Single mutations in a minibinder against ribosomal protein uL23

A phenylalanine at the end of a helix, flanked by small alanines and lying near isoleucines and a leucine, marked the largely nonpolar site studied on uL23, a protein of the bacterial large ribosomal subunit. The binder was a helical protein of 65 residues. All structures and binding outcomes described here were computed, and none rests on an experimental measurement.

Target sequence: MKPASEIISRPILTEKASGLAETNKYVFEILPGADRAQVKTAIEAAFKVTVQKVNILIRKGKVRRSRLGGGAIYTESVSRRAIVTLKKGDVISLA

Starting binder sequence: SELRRRIREAARNGDIMGLMVAQINAVAGGDRDSLRLLEEYFERFAPSNPAAAKSLENVREILAQ

Here is the predicted structure of the unmutated complex.
């Protein structure tokens, strides 16, 4: 059985995510096959930090109506996010 | 491999954040070849980018194991 080789798509750098960093929480978009244990282990090893917990959230896509071409309806893609809580004193520098 | 292709692409574009994401994924997969490639590119960016300098330290530590 082959484990998934990729788990993180990108960091989330919104204004809300920046507020979470003040409490040692970091947000990443994750790939569909990733679970909390994989995220925790990979982040701890890559950044040499201690992860207290990982919360997984599902972002629902917005329902949109095209203004061109007669109003076709579509749903934007769904994304999964992980909120990673670090041990006090640990930080991840993402830029 | 696909991960190393993404690493080379990120390096070509100066995308340090993309390299850091690739580091997370290389660690997750136990992909030491990708970690060695990341070390090479982080060395190139470290003088001008503090995040790359920190990532270089981390990659070197992992590879020393």
């Amino acid at each position: 059985m082959k484990p998934a080789s990729e788990i993180i798509s990108r960091p989330i750098l919104t204004e809300k995510a920046s507020g979470l960093a003040e409490t040692n929480k970091y947000v990443f978009e994750i790939l569909p096959g990733a679970d909390r244990a994989q995220v925790k282990t990979a982040i701890e090893a890559a950044f040499k930090v201690t992860v207290q917990k990982v919360n997984i959230l599902i972002r629902k896509g917005k329902v949109r109506r095209s203004r061109l071409g007669g109003g076709a309806i579509y749903t934007e893609s769904v994304s999964r996010r992980a909120i990673v809580t670090l041990k006090k004193g640990d930080v991840i520098s993402l830029a | 491999s696909e991960l190393r292709r993404r690493i080379r692409e990120a390096a070509r574009n100066g995308d340090i954040m993309g390299l850091m994401v690739a580091q997370i994924n290389a660690v997750a997969g136990g992909d030491r070849d990708s970690l060695r490639l990341l070390e090479e590119y982080f060395e190139r960016f470290a003088p001008s980018n503090p995040a790359a300098a920190k990532s270089l330290e981390n990659v070197r530590e992992i590879l020393a194991q």

In the starting model, the binder's second helix supplied most of the interface, with smaller contributions from its first and fourth helices. Each trial made one mutation in the parent sequence, meaning the best design up to that point, and was judged against it.

The first trial, V21Q, replaced a valine in helix 2 that rested against target Ile8. The variant ranked far worse, and the glutamine could not be placed reliably. Its longer, polar side chain was probably a poor match for a nonpolar patch.

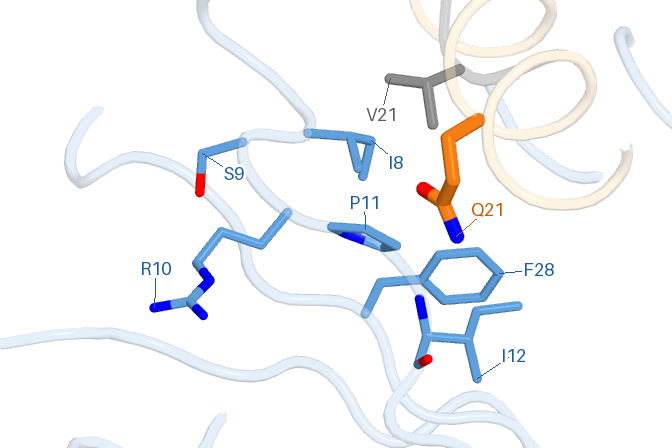
V21Q is shown with the old side chain in gray, the new one in orange, and target residues, including Ile8, Pro11 and Phe28, in blue. Here and below, any dashes link polar atoms that lie close in one sampled model; the text counts only contacts that most of the models share.

Farther along helix 2, A28T altered an alanine that lay against target Ile7. The calculation disfavored it. Thr28 only grazed target Ala4, Ser5, Ile7 and Ala42, and binder Ile24 exchanged its contact with target Ile43 for one with Ala46. The branched side chain may have nudged the helix out of a close fit.

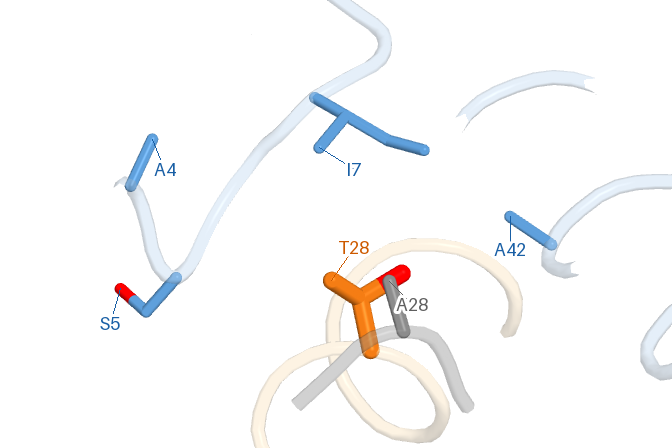
A28T is shown beside target Ala4, Ser5, Ile7 and Ala42.

N25E changed a helix 2 asparagine that contacted target Glu6 and hydrogen-bonded to the backbone of Ile7 and Ile8. This variant was predicted to bind far worse, and no dependable arrangement emerged for it. An amide can both donate and accept hydrogen bonds, whereas a carboxylate only accepts, so the backbone pairing was probably broken.

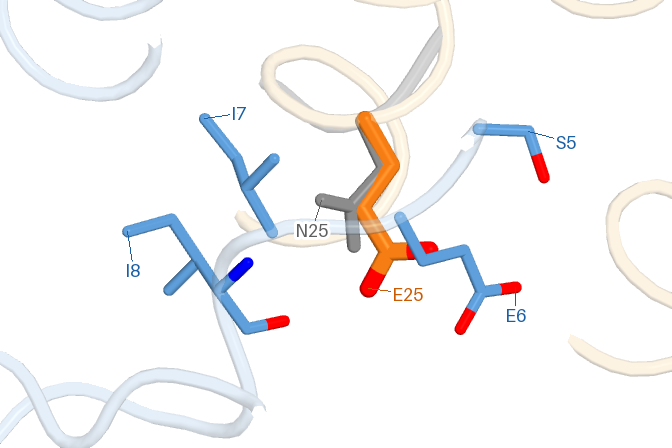
N25E is overlaid on the parent's pose, next to target Ser5, Glu6, Ile7 and Ile8.

In helix 4, E61D shortened a glutamate that leaned on target Lys48. The ranking was essentially unchanged, and Glu61 was kept. Asp61 formed a salt bridge with that lysine, while binder Met17 and Met20 picked up target Leu94 and Phe47, respectively. Why these additions brought no advantage was unclear.

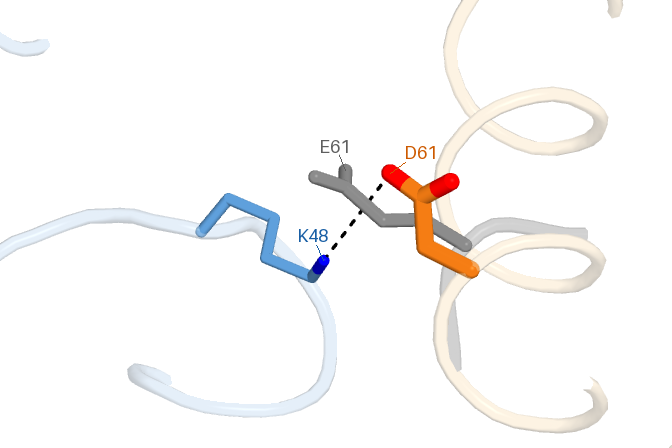
E61D is shown with target Lys48.

S55H, also in helix 4, replaced a serine with no persistent target contact. The variant ranked better and became the parent sequence. His55 lay against target Phe47, the phenylalanine marking the site, and against Ser93, whose backbone it hydrogen-bonded. Binder Met20, Ala51 and Ile62 gained contacts with target Phe47, Ser93 and Ala46, respectively, although binder Asn58 lost its hydrogen bond to the Ala46 backbone. The imidazole ring apparently bridged a gap that serine was too short to cross.

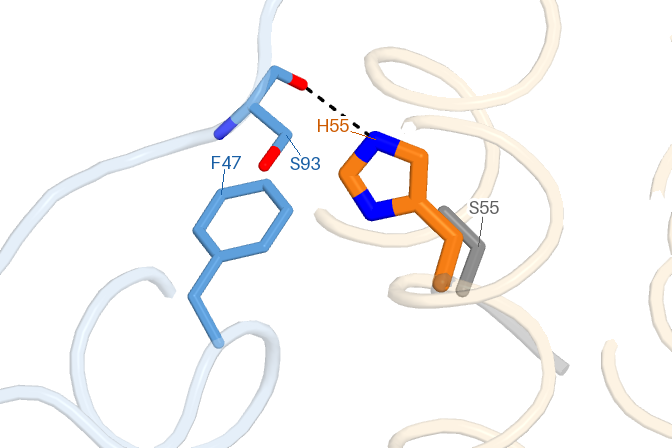
S55H is shown with target Phe47 and Ser93.

E43H exchanged a helix 3 glutamate that had no regular partner on the target. The calculation favored neither version, so the glutamate stayed. Histidine likewise remained off the interface, which probably explained the indifference.

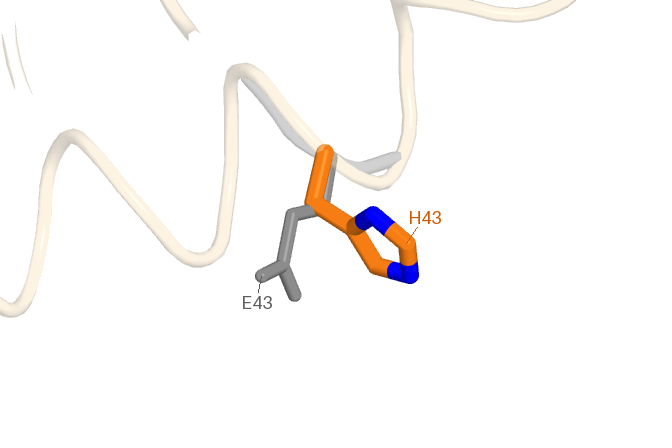
E43H is shown, with no target residue near enough to draw.

I62L rearranged the branching of a helix 4 side chain that touched target Ala46. Predicted binding stayed about level, and the mutation was not adopted. Leu62 merely brushed target Ala45 and Ala46, suggesting that close contact at this edge mattered little.

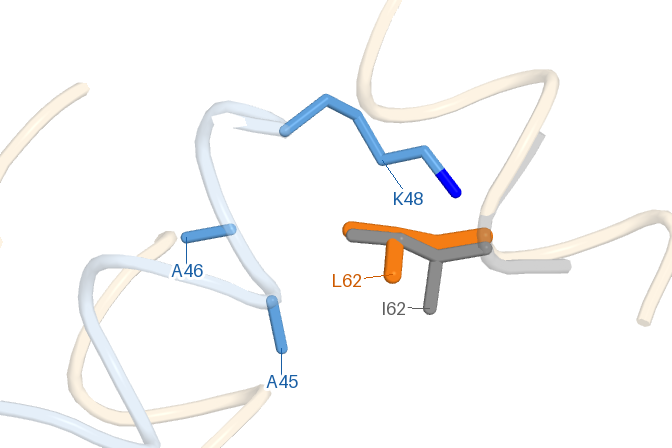
I62L is shown near target Ala45, Ala46 and Lys48.

The next trial, N58W, put tryptophan in place of a helix 4 asparagine that sat against target Phe47. It was strongly disfavored. The model gave no trustworthy placement for the new residue, but the indole was plausibly too bulky for the space beside the end of the target helix.

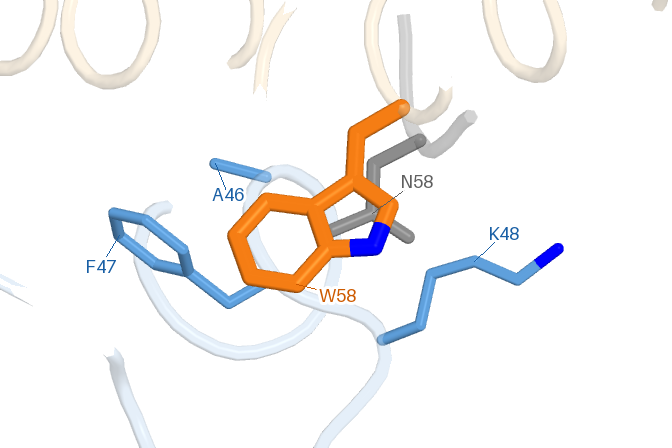
N58W is shown with target Ala46, Phe47 and Lys48.

N49S shortened a loop residue that made only glancing contact with target Ala95. The variant ranked alongside the parent sequence and was set aside. Ser49 made no lasting contact, and binder Met17 also lost touch with Ala95, so this terminal target residue seemed to contribute little.

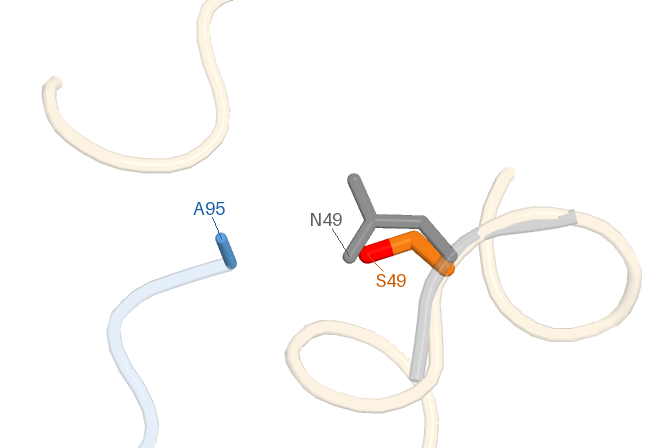
N49S is shown near target Ala95.

N25M returned to the asparagine that adjoined target Glu6 and bonded to the Ile7 and Ile8 backbone. The design ranked far worse, and its geometry at this position was unresolved. Because uncharged methionine fared as badly as glutamate in broad terms, charge alone could not explain both results. Both are longer than asparagine and lack its amide, which pointed to a need for precisely placed hydrogen bonds.

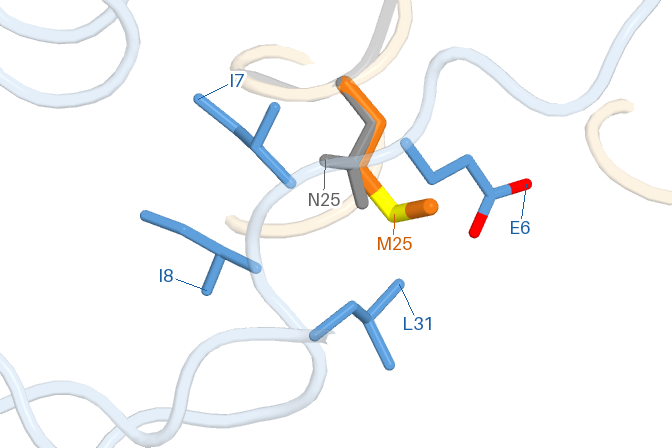
N25M is overlaid on the parent's pose, with target Glu6, Ile7, Ile8 and Leu31.

E40R reversed the charge of a helix 3 residue that lay away from the target. Predicted binding hardly moved, and Glu40 was retained. Arginine found no stable partner either, presumably because the position was too distant for its charge to matter.

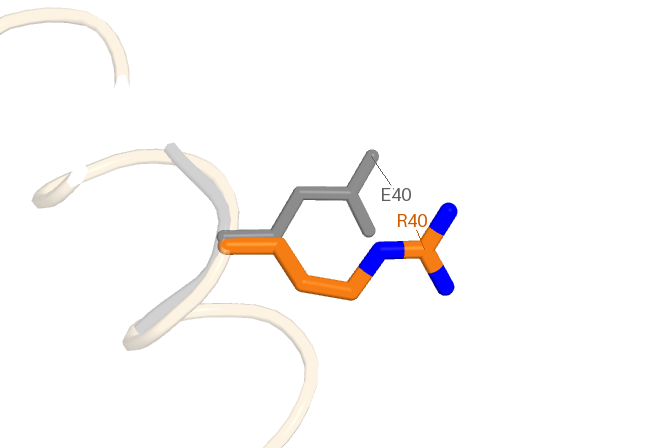
E40R is shown, with no target residue within drawing distance.

H55L replaced the histidine that spanned target Phe47 and Ser93 and bonded to the latter's backbone. The variant was predicted to bind worse. Leu55 kept the Phe47 contact but no longer engaged Ser93. Binder Ala51 also parted from target Ser93 and Ala95, and binder Ile62 from target Ala46. Nonpolar bulk alone thus seemed unable to do the work of histidine.

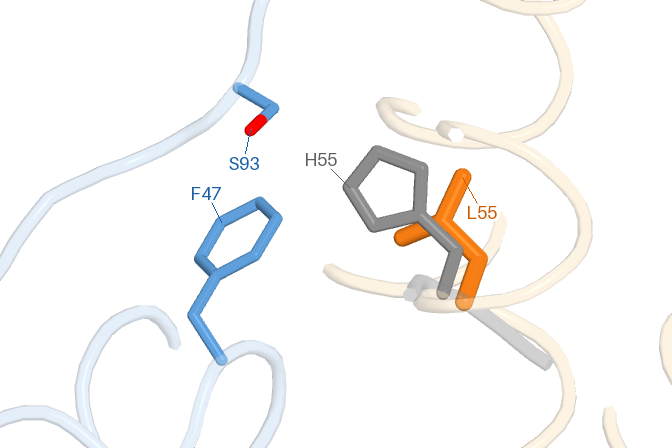
H55L is shown beside target Phe47 and Ser93.

H55A cut the same histidine, with its links to target Phe47 and Ser93, back to a methyl group. This design ranked worse, so His55 remained. Ala55 had no consistent target contact, and binder Met17, Ala51 and Ile62 lost target Ala95, Ser93 and Ala46, respectively. Binder Gln23 settled against Ala46 and binder Asn58 regained its hydrogen bond there, evidently without compensating. Taken together, serine, leucine and alanine suggested that position 55 benefited from both reach and a hydrogen-bonding group.

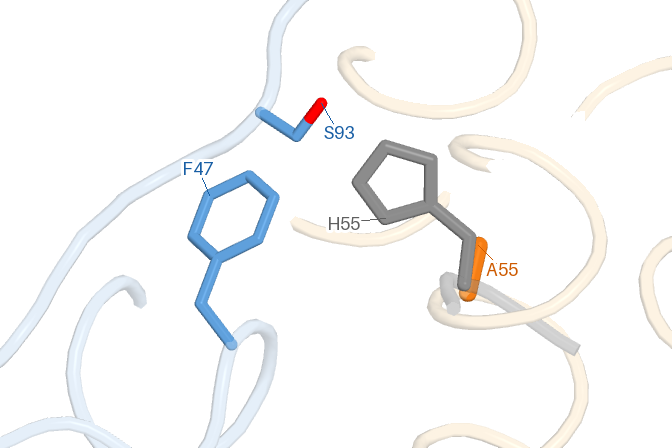
H55A is shown beside target Phe47 and Ser93.

I24V trimmed a central helix 2 residue nestled among target Ile7, Ile8, Ile43 and Phe47. The calculation showed no clear preference, and isoleucine was kept. Val24 still met the last three and touched target Ala42 instead of Ile7, while binder Asn58 gained a contact with target Lys48. The pocket appeared to accept either branched, nonpolar side chain.

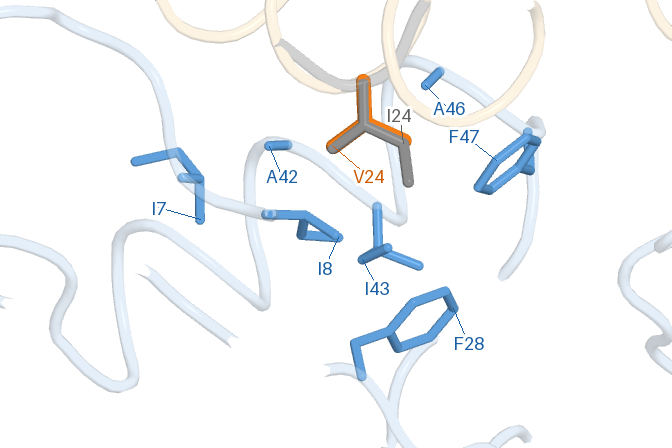
I24V is shown among target Ile7, Ile8, Phe28, Ala42, Ile43, Ala46 and Phe47.

One turn earlier in that helix, M20W enlarged a methionine lodged against target Phe47 and Leu94. The variant was predicted to bind far worse. Trp20 kept both partners and also reached target Pro11 and Phe28, but binder Met17 lost target Ala95, and binder His55 no longer lay closely against Ser93. The contacts did not fully explain so large a drop; the rigid ring may have strained a fit to which flexible methionine could adapt.

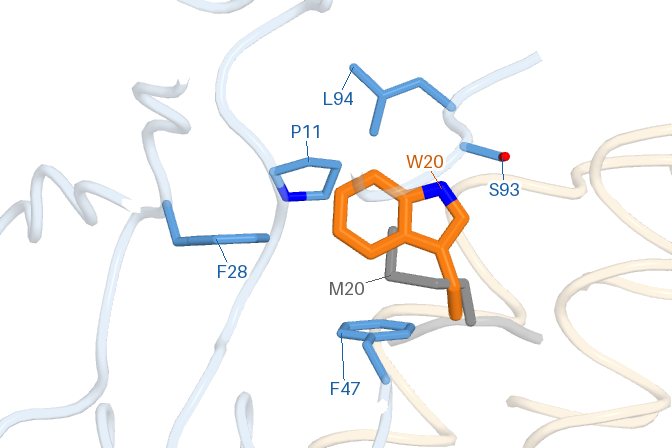
M20W is shown with target Pro11, Phe28, Phe47, Ser93 and Leu94.

Q23L substituted leucine for a helix 2 glutamine that hydrogen-bonded to the backbone of target Ala46. The calculation favored this mutation, and it joined S55H in the parent sequence. Leu23 only skimmed target Ala46 and Phe47, binder Glu61 gained a salt bridge with target Lys48, and binder Ile62 lost its Ala46 contact. These shifts offered no clear explanation, especially as a similar salt bridge had not helped E61D. Leucine may simply have been easier to shield from water at the rim of a nonpolar interface.

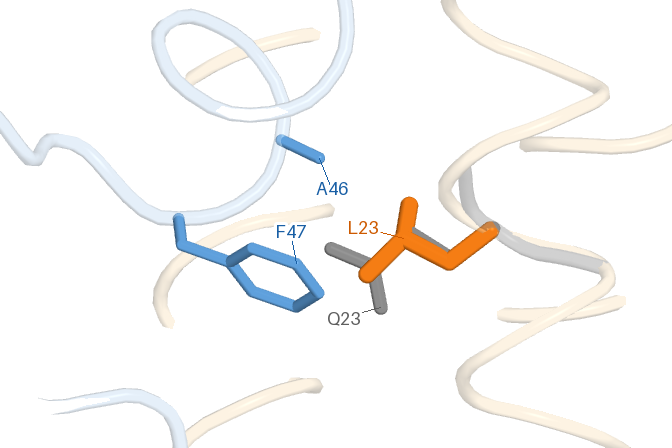
Q23L is shown with target Ala46 and Phe47.

N13R introduced a positive charge in helix 1, where the asparagine had no sustained contact with the target. The variant ranked about the same and was not carried forward. Arg13 did not engage the target either, consistent with a position outside the interface.

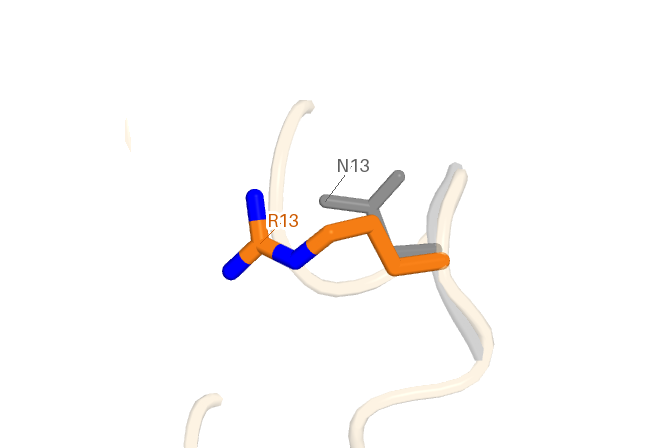
N13R is shown, with no target residue close enough to appear.

The best design overall carried S55H and Q23L. It ranked far better than the starting binder, and its interface was predicted with confidence.

Final binder sequence: SELRRRIREAARNGDIMGLMVALINAVAGGDRDSLRLLEEYFERFAPSNPAAAKHLENVREILAQ

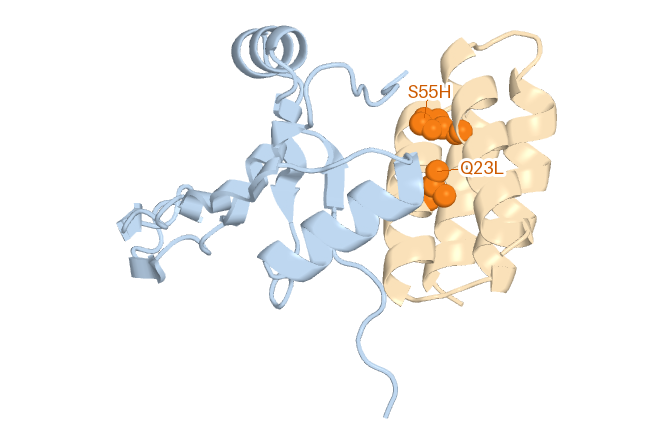
The final complex is shown with the target in pale blue, the binder in pale orange, and the side chains changed by Q23L and S55H as orange spheres.

For this target, the predictions favored a binder helix presenting moderately sized nonpolar side chains, Met17, Met20, Val21 and Ile24 (or valine), to the surface around target Ile8, Pro11, Phe47 and Leu94. On the same helix they preferred leucine to glutamine at 23, a small alanine at 28, and asparagine at 25 to pair with the backbone of target Ile7 and Ile8. From helix 4 they favored histidine at 55, reaching both target Phe47 and the Ser93 backbone, and the compact Asn58, which again bonded to the target Ala46 backbone in the final model. Either acidic residue served at 61, opposite target Lys48, and the mutations tried at binder positions 13, 40, 43, 49 and 62 made little difference. The calculations argued against threonine at 28 and aliphatic residues at 55, and most strongly against tryptophan at 20 or 58, polar glutamine at 21, and loss of the amide at 25.